Interviewer: The target is the RNA-binding protein KhpA from Deinococci: MVVELVTYIAQNLVADPDRLEVEAREGGRGLTINIRCAKGDAGRIIGRGGRTINSIRTLARAAAEGHERVEVQLVDA

The starting antibody Fv, numbered sequentially along each chain, is: VH: EVQLVESGGGLVQPGGSLRLSCAASGFTFSYYSMNWVRQAPGKGLEWVSYISKNGDSTYYADSVKGRFTISRDNAKNSLYLQMNSLRAEDTAVYYCARNNFTIIGPRIAYTFDYWGQGTLVTVSS VL: DIVMTQSPLSLPVTPGEPASISCRSSQSLLASNGRNYLDWYLQKPGQSPQLLIYLASRRFSGVPDRFSGSGSGTDFTLKISRVEAEDVGVYYCMQHVTLYTFGQGTRLEIK

The two are predicted to dock like this:
């Protein structure tokens, strides 16, 4: 399941996995995955030049069979 | 668009049986745990039953344990409620509801983000 | 068993005025992860329930910002800063620490 994949990746990136929150909502506009984390972990999820979060987006899209639109967002960072 | 459509409600005598269905569309049904929630006429909401996304865990309100059975068929995108030994107090509109969930560390928070329109069950002599 | 108690049960309001609905639980809804497992739902006349607020204070997608939730532990409040005609209906709180229990509902009406 896409949300479990994103959660697994994010858990291994952050320093404080107990503050990590991942919410998935599938609706008429496709799948939206929102990530919340401790303030000091935002940079670990985003990565240099956004490379890490873009890699997460690519993997999420690959795992989201049957969905054309998958969005992954870091919220309240 | 996410749709949940209940069917199978009707008039039944006390002690009778009825099977409700909920047809799901617009989302990947097998990714979501599902619930039945009921509302007696003019009354509030009462949770009835839960089933996990793969069907291996089920829970029931004490008022229906042993009489109702929740099930699902992920190949047909369908949720079911088999209701046996019906009583007058089971008279209600029955809603199916999808869990949305948030993973927070080791815990998961489950909300009811989409509901069907409901189907009326009347248990009367 | 967790008992959910709402007050008031009936709330007549004038449009444009604030409204406040209270929900009290018999046991703490604050989990070890620091989150309160309390939702608010609105059932408009003739409609199915809809989610407004989850985890005590988070607005669900598409819910206007005039709705806010607050509280922790056993005492929770839903506030509407300026009531509109479309806000009429029955508001339910719900706990989800142990299975699910709804409050008895608060009927909001325009007077």
């Amino acid at each position: 399941m896409v949300v479990e994949l994103v959660t697994y990746i994010a858990q291994n990136l952050v320093a404080d996995p107990d503050r990590l929150e991942v919410e998935a909502r599938e609706g008429g506009r496709g799948l939206t995955i929102n990530i919340r984390c401790a303030k000091g972990d935002a940079g670990r999820i985003i990565g240099r030049g956004g490379r890490t979060i873009n890699s997460i987006r690519t993997l999420a899209r690959a795992a989201a069979e049957g969905h054309e639109r998958v969005e992954v967002q870091l919220v309240d960072a | 668009e996410v749709q949940l459509v209940e069917s199978g409600g009707g008039l039944v005598q006390p002690g009778g049986s009825l099977r409700l269905s909920c047809a799901a569309s617009g989302f990947t049904f097998s990714y979501y745990s599902m619930n039945w929630v009921r509302q007696a006429p003019g009354k509030g909401l009462e949770w009835v039953s839960y089933i996990s996304k793969n069907g291996d865990s089920t829970y029931y309100a004490d008022s229906v344990k042993g009489r109702f059975t929740i099930s699902r068929d992920n190949a047909k995108n369908s949720l079911y409620l088999q209701m046996n030994s019906l009583r007058a107090e089971d008279t209600a509109v029955y809603y199916c509801a999808r869990n949305n969930f948030t993973i927070i560390g080791p815990r998961i928070a489950y909300t009811f983000d989409y509901w069907g329109q409901g189907t009326l069950v009347t248990v009367s002599s | 068993d967790i008992v959910m108690t709402q007050s008031p049960l009936s709330l007549p309001v004038t449009p444009g005025e604030p409204a406040s609905i209270s929900c009290r639980s018999s046991q703490s809804l604050l989990a070890s992860n620091g989150r309160n497992y309390l939702d608010w739902y609105l059932q408009k006349p003739g409609q199915s329930p809809q989610l407004l607020i989850y985890l005590a204070s988070r607005r669900f997608s598409g819910v206007p910002d005039r709705f806010s939730g607050s509280g922790s532990g056993t005492d929770f409040t839903l506030k509407i800063s300026r009531v509109e005609a479309e806000d009429v209906g029955v508001y339910y709180c719900m706990q989800h620490v142990t299975l699910y229990t709804f409050g008895q509902g608060t009927r909001l009406e325009i007077k």

All structures and binding outcomes discussed here are computational predictions, not measurements.

What happens with heavy-chain Asn100His + Thr102Val?

Designer: Predicted affinity increases, and this becomes the working design. In CDR-H3, His100 keeps the asparagine's hydrogen bond to target Glu23 and adds packing against it, while Val102 rests against Glu23 as threonine did. Light-chain Arg58 gains a salt bridge to that glutamate, though some heavy-chain contacts with target Glu26 disappear. A closer fit around Glu23 may explain the gain, but neither mutation can be credited alone.

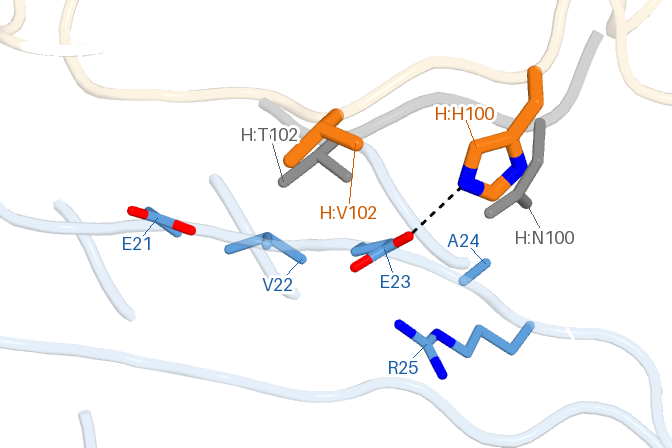
Heavy-chain Asn100His + Thr102Val beside target Glu21 through Arg25, with old side chains gray, new ones orange and target residues blue. Dashes in these pictures mark polar contacts in a single prediction; some don't hold up in repeat predictions, and the text doesn't count them.

Interviewer: What about heavy-chain Gly105Met + light-chain Ser61Gly?

Designer: The pair is computed to be strongly unfavorable. In the working design, Gly105 in CDR-H3 forms a backbone hydrogen bond with target Leu20, and Ser61 in CDR-L2 only grazes target Arg25. The variant cannot be placed reliably on the target, so its contacts are unknown.

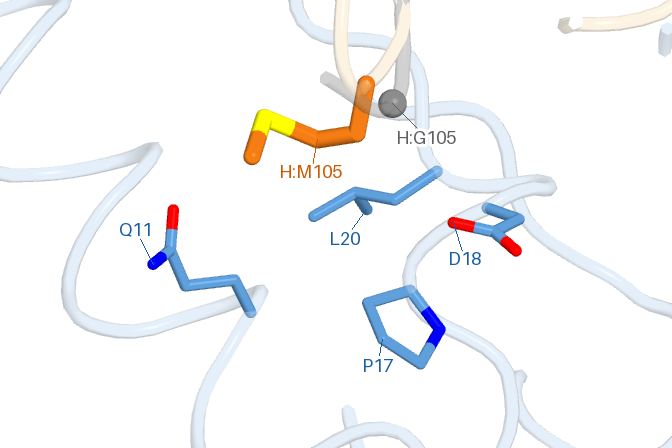
Heavy-chain Gly105Met with target Gln11, Pro17, Asp18 and Leu20.

Interviewer: And heavy-chain Gly105Ser + light-chain Arg58Lys?

Designer: Predicted affinity decreases sharply, and no dependable complex emerges. Arg58 in CDR-L2 forms salt bridges with target Glu21 and Glu23, despite lying near the positive target Arg36. Lysine keeps the charge but lacks arginine's broad hydrogen-bonding group, while serine may disturb the backbone bond to target Leu20. Either could matter.

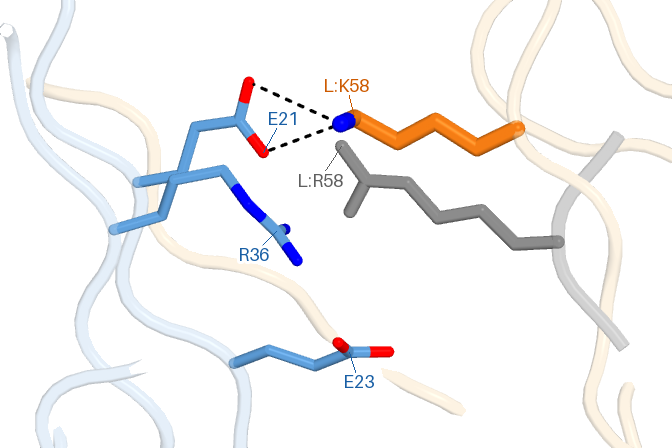
Light-chain Arg58Lys with target Glu21, Glu23 and Arg36.

Interviewer: How does heavy-chain Phe101Leu + Gly105Ala fare?

Designer: It is predicted to diminish binding greatly, leaving the bound arrangement uncertain. Leucine removes the CDR-H3 ring that lies against target Val3. Alanine adds only a methyl group, but glycine permits backbone shapes that other residues resist, and the loop may need one to reach target Leu20.

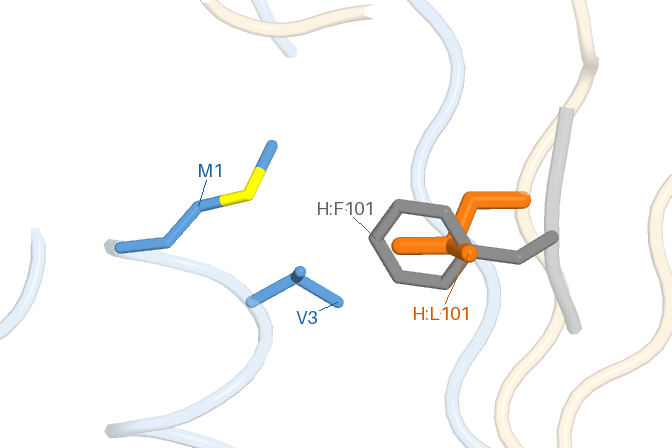
Heavy-chain Phe101Leu with target Met1 and Val3.

Interviewer: What comes of heavy-chain Gly105Ser + light-chain Arg35Met?

Designer: A large decrease in predicted affinity. Arg35 in CDR-L1 forms a salt bridge with target Glu21, which neutral methionine cannot do, and the glycine facing target Leu20 is replaced again. There is no trustworthy structure to show which loss matters more.

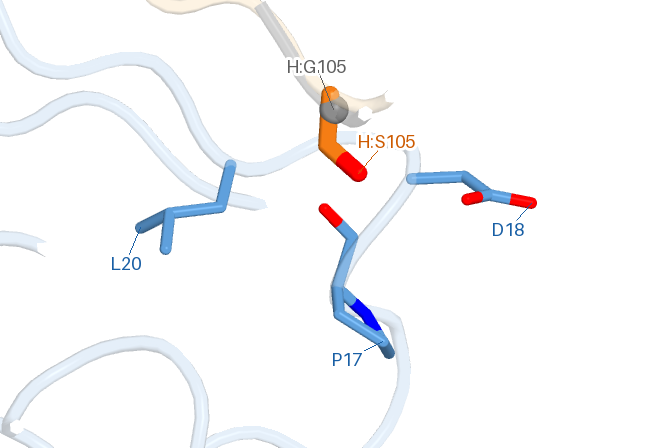
Heavy-chain Gly105Ser, overlaid on the working design's pose, with target Pro17, Asp18 and Leu20.

Interviewer: What does heavy-chain Ile103Ser + light-chain Arg58Glu do?

Designer: It is computed to be highly unfavorable, with no reliable placement. Ile103 in CDR-H3 packs against target Thr7 and pairs its backbone with target Val22. Serine offers much less nonpolar surface, and glutamate at 58 would face target Glu21 and Glu23 with their own charge. Lost packing and repulsion are both plausible causes.

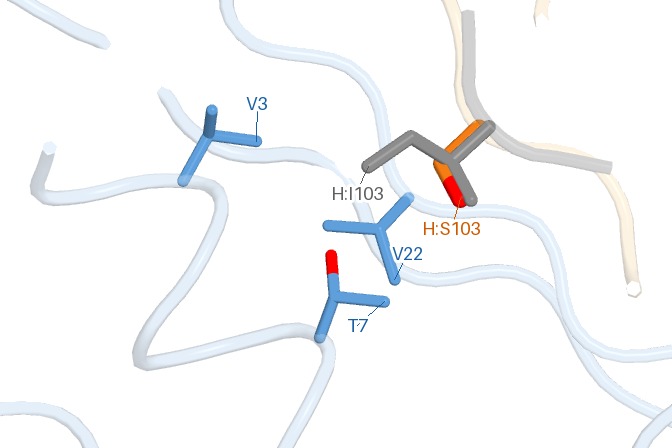
Heavy-chain Ile103Ser with target Val3, Thr7 and Val22.

Interviewer: And heavy-chain Ile103Pro + light-chain Ser61Met?

Designer: Predicted affinity decreases steeply. Proline has no amide hydrogen and restricts the backbone, so it may break Ile103's pairing with target Val22. Methionine adds bulk where serine just brushes target Arg25. The modelled complex is too uncertain to confirm either effect.

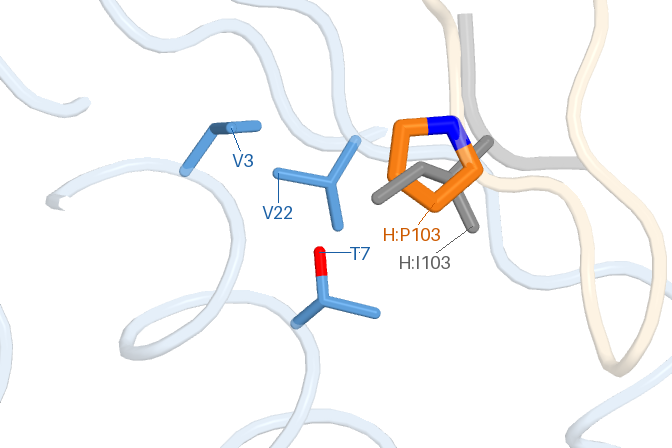
Heavy-chain Ile103Pro with target Val3, Thr7 and Val22.

Interviewer: How about heavy-chain Phe101Val + light-chain Tyr54Ala?

Designer: These mutations are predicted to diminish binding severely. Tyr54, although a framework residue, hydrogen-bonds to target Glu23 and Arg25 and lies against Glu23. Alanine cannot supply those side-chain bonds, and valine has less reach toward target Val3 than phenylalanine. Losing both rings may be why no clear binding mode appears.

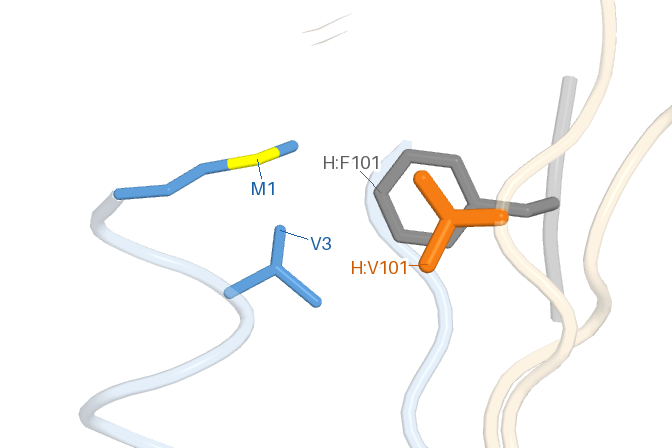
Heavy-chain Phe101Val, overlaid on the working design's pose, with target Met1 and Val3.

Interviewer: What happens with heavy-chain Tyr32Trp + light-chain Phe60Tyr?

Designer: The pair is predicted to boost binding, and both join the working design. Tyr32 in CDR-H1 only skims target Glu26, whereas the larger tryptophan spreads across target Ala24, Arg25 and Glu26 and hydrogen-bonds to Glu26. Heavy-chain Phe27 and Arg98 also regain their contacts with that residue. Position 60 in CDR-L2 has no steady target contact before or after, so tryptophan is the likelier contributor, though its effect is not isolated.

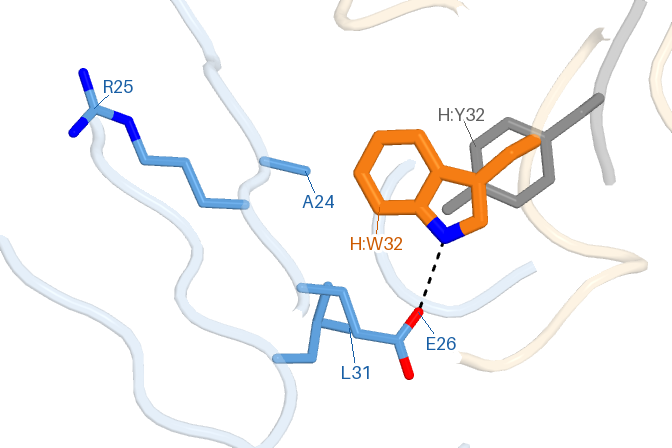
Heavy-chain Tyr32Trp with target Ala24, Arg25, Glu26 and Leu31.

Interviewer: And heavy-chain Phe27Tyr + Trp32Gln?

Designer: That is computed to be strongly unfavorable. Either ring at CDR-H1 position 27 packs against target Glu26. Glutamine at 32, however, hardly reaches Glu26, giving up tryptophan's packing and hydrogen bond, and heavy-chain Phe101 loses contact with target Ala24. This suggests that the strand favors a broad ring over a flexible polar group.

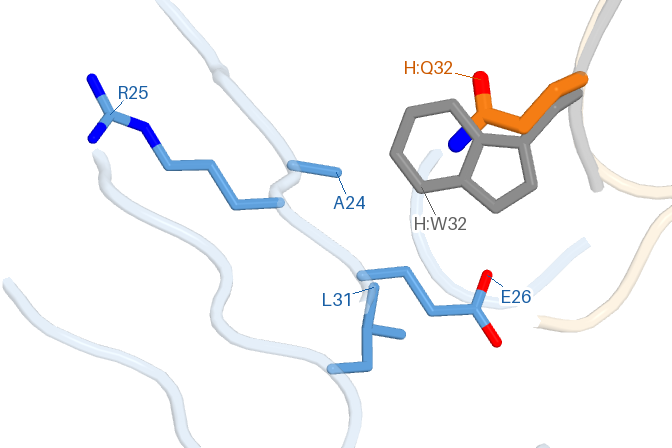
Heavy-chain Trp32Gln with target Ala24, Arg25, Glu26 and Leu31.

Interviewer: What about heavy-chain Thr111Ser + light-chain Leu38Phe?

Designer: Predicted affinity increases, so the working design takes both. Neither position 111 in CDR-H3 nor position 38 in CDR-L1 touches the target consistently, before or after. Elsewhere, light-chain Ser61 gains a hydrogen bond to target Arg25. The loops may settle differently, but direct contacts do not explain this result.

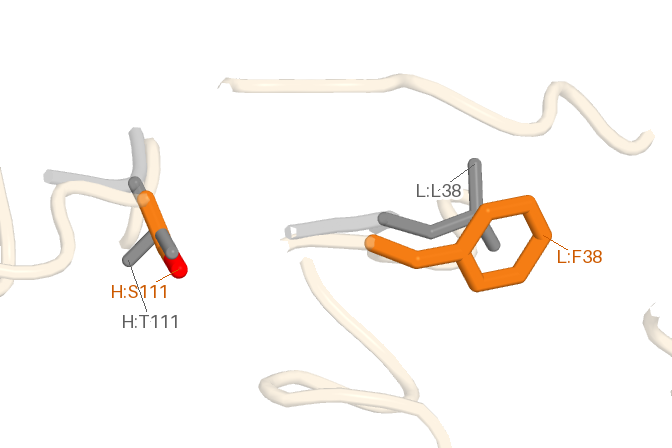
Heavy-chain Thr111Ser + light-chain Leu38Phe, with no target residue close enough to draw.

Interviewer: How does heavy-chain His100Asn + Val102Ile fare?

Designer: It is predicted to diminish binding. Asparagine loses histidine's hydrogen bond and packing with target Glu23, only grazing it and Ala24. Val102 now contacts target Glu21 and Glu23, but isoleucine keeps just Glu23. Heavy-chain Trp32 gains packing with target Leu31, and heavy-chain Phe101 a backbone bond with target Ala24, apparently without making up the difference.

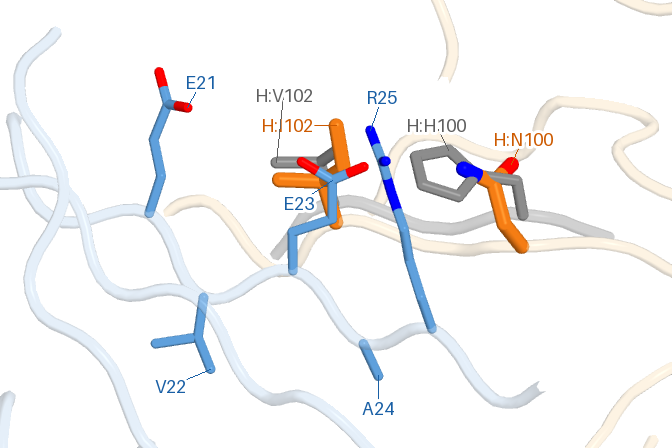
Heavy-chain His100Asn + Val102Ile with target Glu21 through Arg25.

Interviewer: What does heavy-chain Arg98Gly + Gly105Ser do?

Designer: Predicted affinity decreases greatly, and the variant has no credible bound position. Glycine at 98 removes the CDR-H3 side chain that hydrogen-bonds to the backbone of target Glu26, and serine again replaces the glycine bonded to target Leu20. Every Gly105 replacement fares badly, which suggests a need for glycine, although each comes with another mutation.

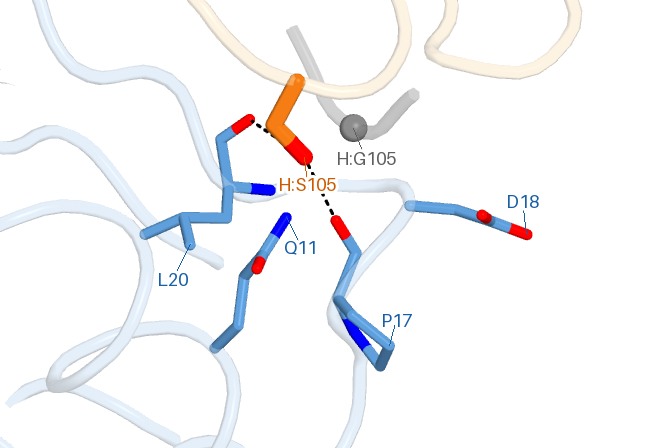
Heavy-chain Gly105Ser with target Gln11, Pro17, Asp18 and Leu20.

Interviewer: And heavy-chain Gly26Leu + Lys53Asn?

Designer: Predicted affinity is essentially unchanged, and the working design stays as it is. Position 26 in CDR-H1 brushes target Gly27 and Gly28 either way. In CDR-H2, asparagine trades lysine's salt bridge with target Glu4 for a glancing contact with target Met1. That bridge seems to contribute little, unless leucine offsets its loss.

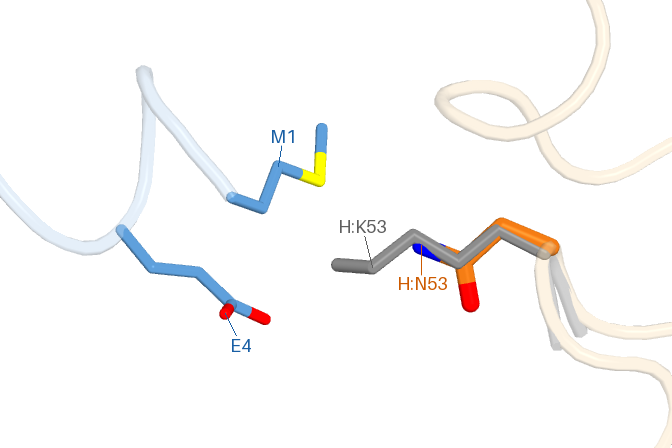
Heavy-chain Lys53Asn with target Met1 and Glu4.

Interviewer: What comes of heavy-chain Trp32Phe + Phe101Met?

Designer: The combination is computed to be very unfavorable. Phenylalanine at 32 still packs against target Glu26 but loses the hydrogen bond and the reach to Ala24 and Arg25. Met101 makes only faint contacts where Phe101 packs against target Val3 and Ala24. Heavy-chain Arg98 also lets go of target Glu26, and light-chain Tyr60 and Ser61 of target Arg25. Ring size and shape appear to matter beyond hydrophobicity.

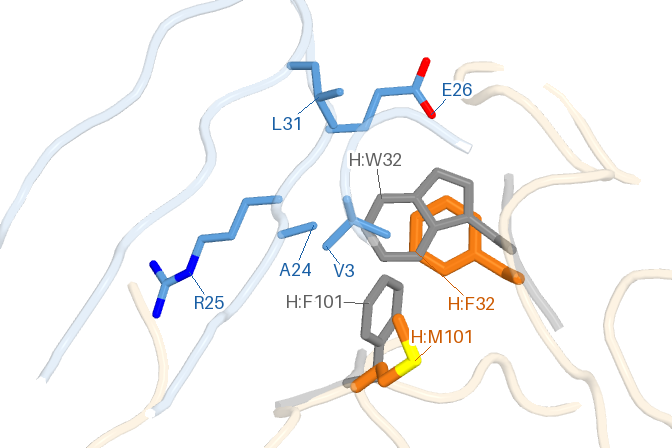
Heavy-chain Trp32Phe + Phe101Met with target Val3, Ala24, Arg25, Glu26 and Leu31.

Interviewer: How about heavy-chain Lys53Tyr + His100Lys?

Designer: Predicted affinity decreases. Tyr53 exchanges the salt bridge with target Glu4 for packing against target Met1. Lys100 forms a salt bridge with target Glu23 but lacks histidine's packing, and light-chain Tyr54, Tyr60 and Ser61 lose contacts with target Arg25. Since the variant carrying Lys53Asn tolerates losing the Glu4 bridge, position 100 is the likelier cause, with fit perhaps outweighing charge.

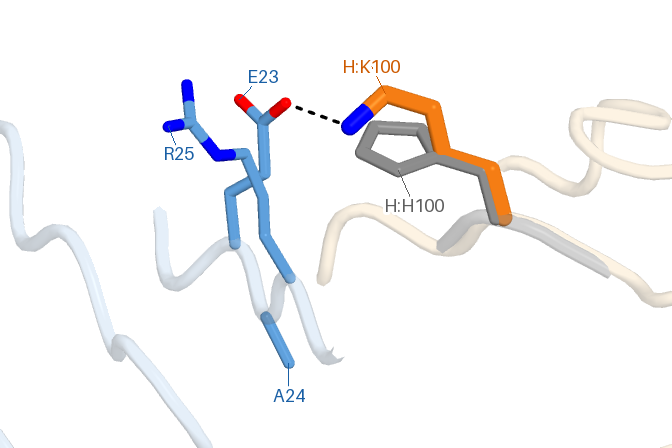
Heavy-chain His100Lys with target Glu23, Ala24 and Arg25.

Interviewer: Which design comes out best overall?

Designer: The one carrying heavy-chain Tyr32Trp + Asn100His + Thr102Val + Thr111Ser and light-chain Leu38Phe + Phe60Tyr. Its predicted binding is far better than the starting design's, and its interface is modelled with confidence.

Its sequence is: VH: EVQLVESGGGLVQPGGSLRLSCAASGFTFSYWSMNWVRQAPGKGLEWVSYISKNGDSTYYADSVKGRFTISRDNAKNSLYLQMNSLRAEDTAVYYCARNHFVIIGPRIAYSFDYWGQGTLVTVSS VL: DIVMTQSPLSLPVTPGEPASISCRSSQSLLASNGRNYFDWYLQKPGQSPQLLIYLASRRYSGVPDRFSGSGSGTDFTLKISRVEAEDVGVYYCMQHVTLYTFGQGTRLEIK

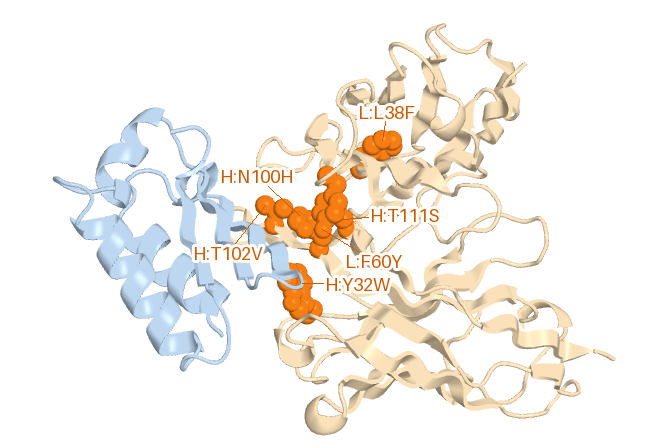
The whole final complex, with the target pale blue, the binder pale orange and side chains that differ from the start as orange spheres.

Interviewer: What does this target want from a binder?

Designer: The predictions favor CDR-H3 lying along the target's glutamate-rich strand, with heavy-chain Ile103 and Gly105 making backbone bonds to target Val22 and Leu20. On the heavy chain, they favor tryptophan at 32 across target Ala24 to Glu26, phenylalanine at 101 against target Val3 and Ala24, and histidine at 100 with a compact valine at 102 around target Glu23.

Polar partners complete the site. Light-chain Arg35 and Arg58 pair with target Glu21, light-chain Tyr54 and Ser61 hydrogen-bond to target Arg25, and heavy-chain Arg98 holds the backbone of target Glu26.

The predictions disfavor variants that replace heavy-chain Gly105, put proline or serine at heavy-chain 103, shrink the contacting rings or strip positive charge from beside the target's glutamates. Because the mutations come in pairs, each single-position preference remains an inference. Together they favor preserving backbone pairing and ring packing, even where giving up a ring offers a new salt bridge.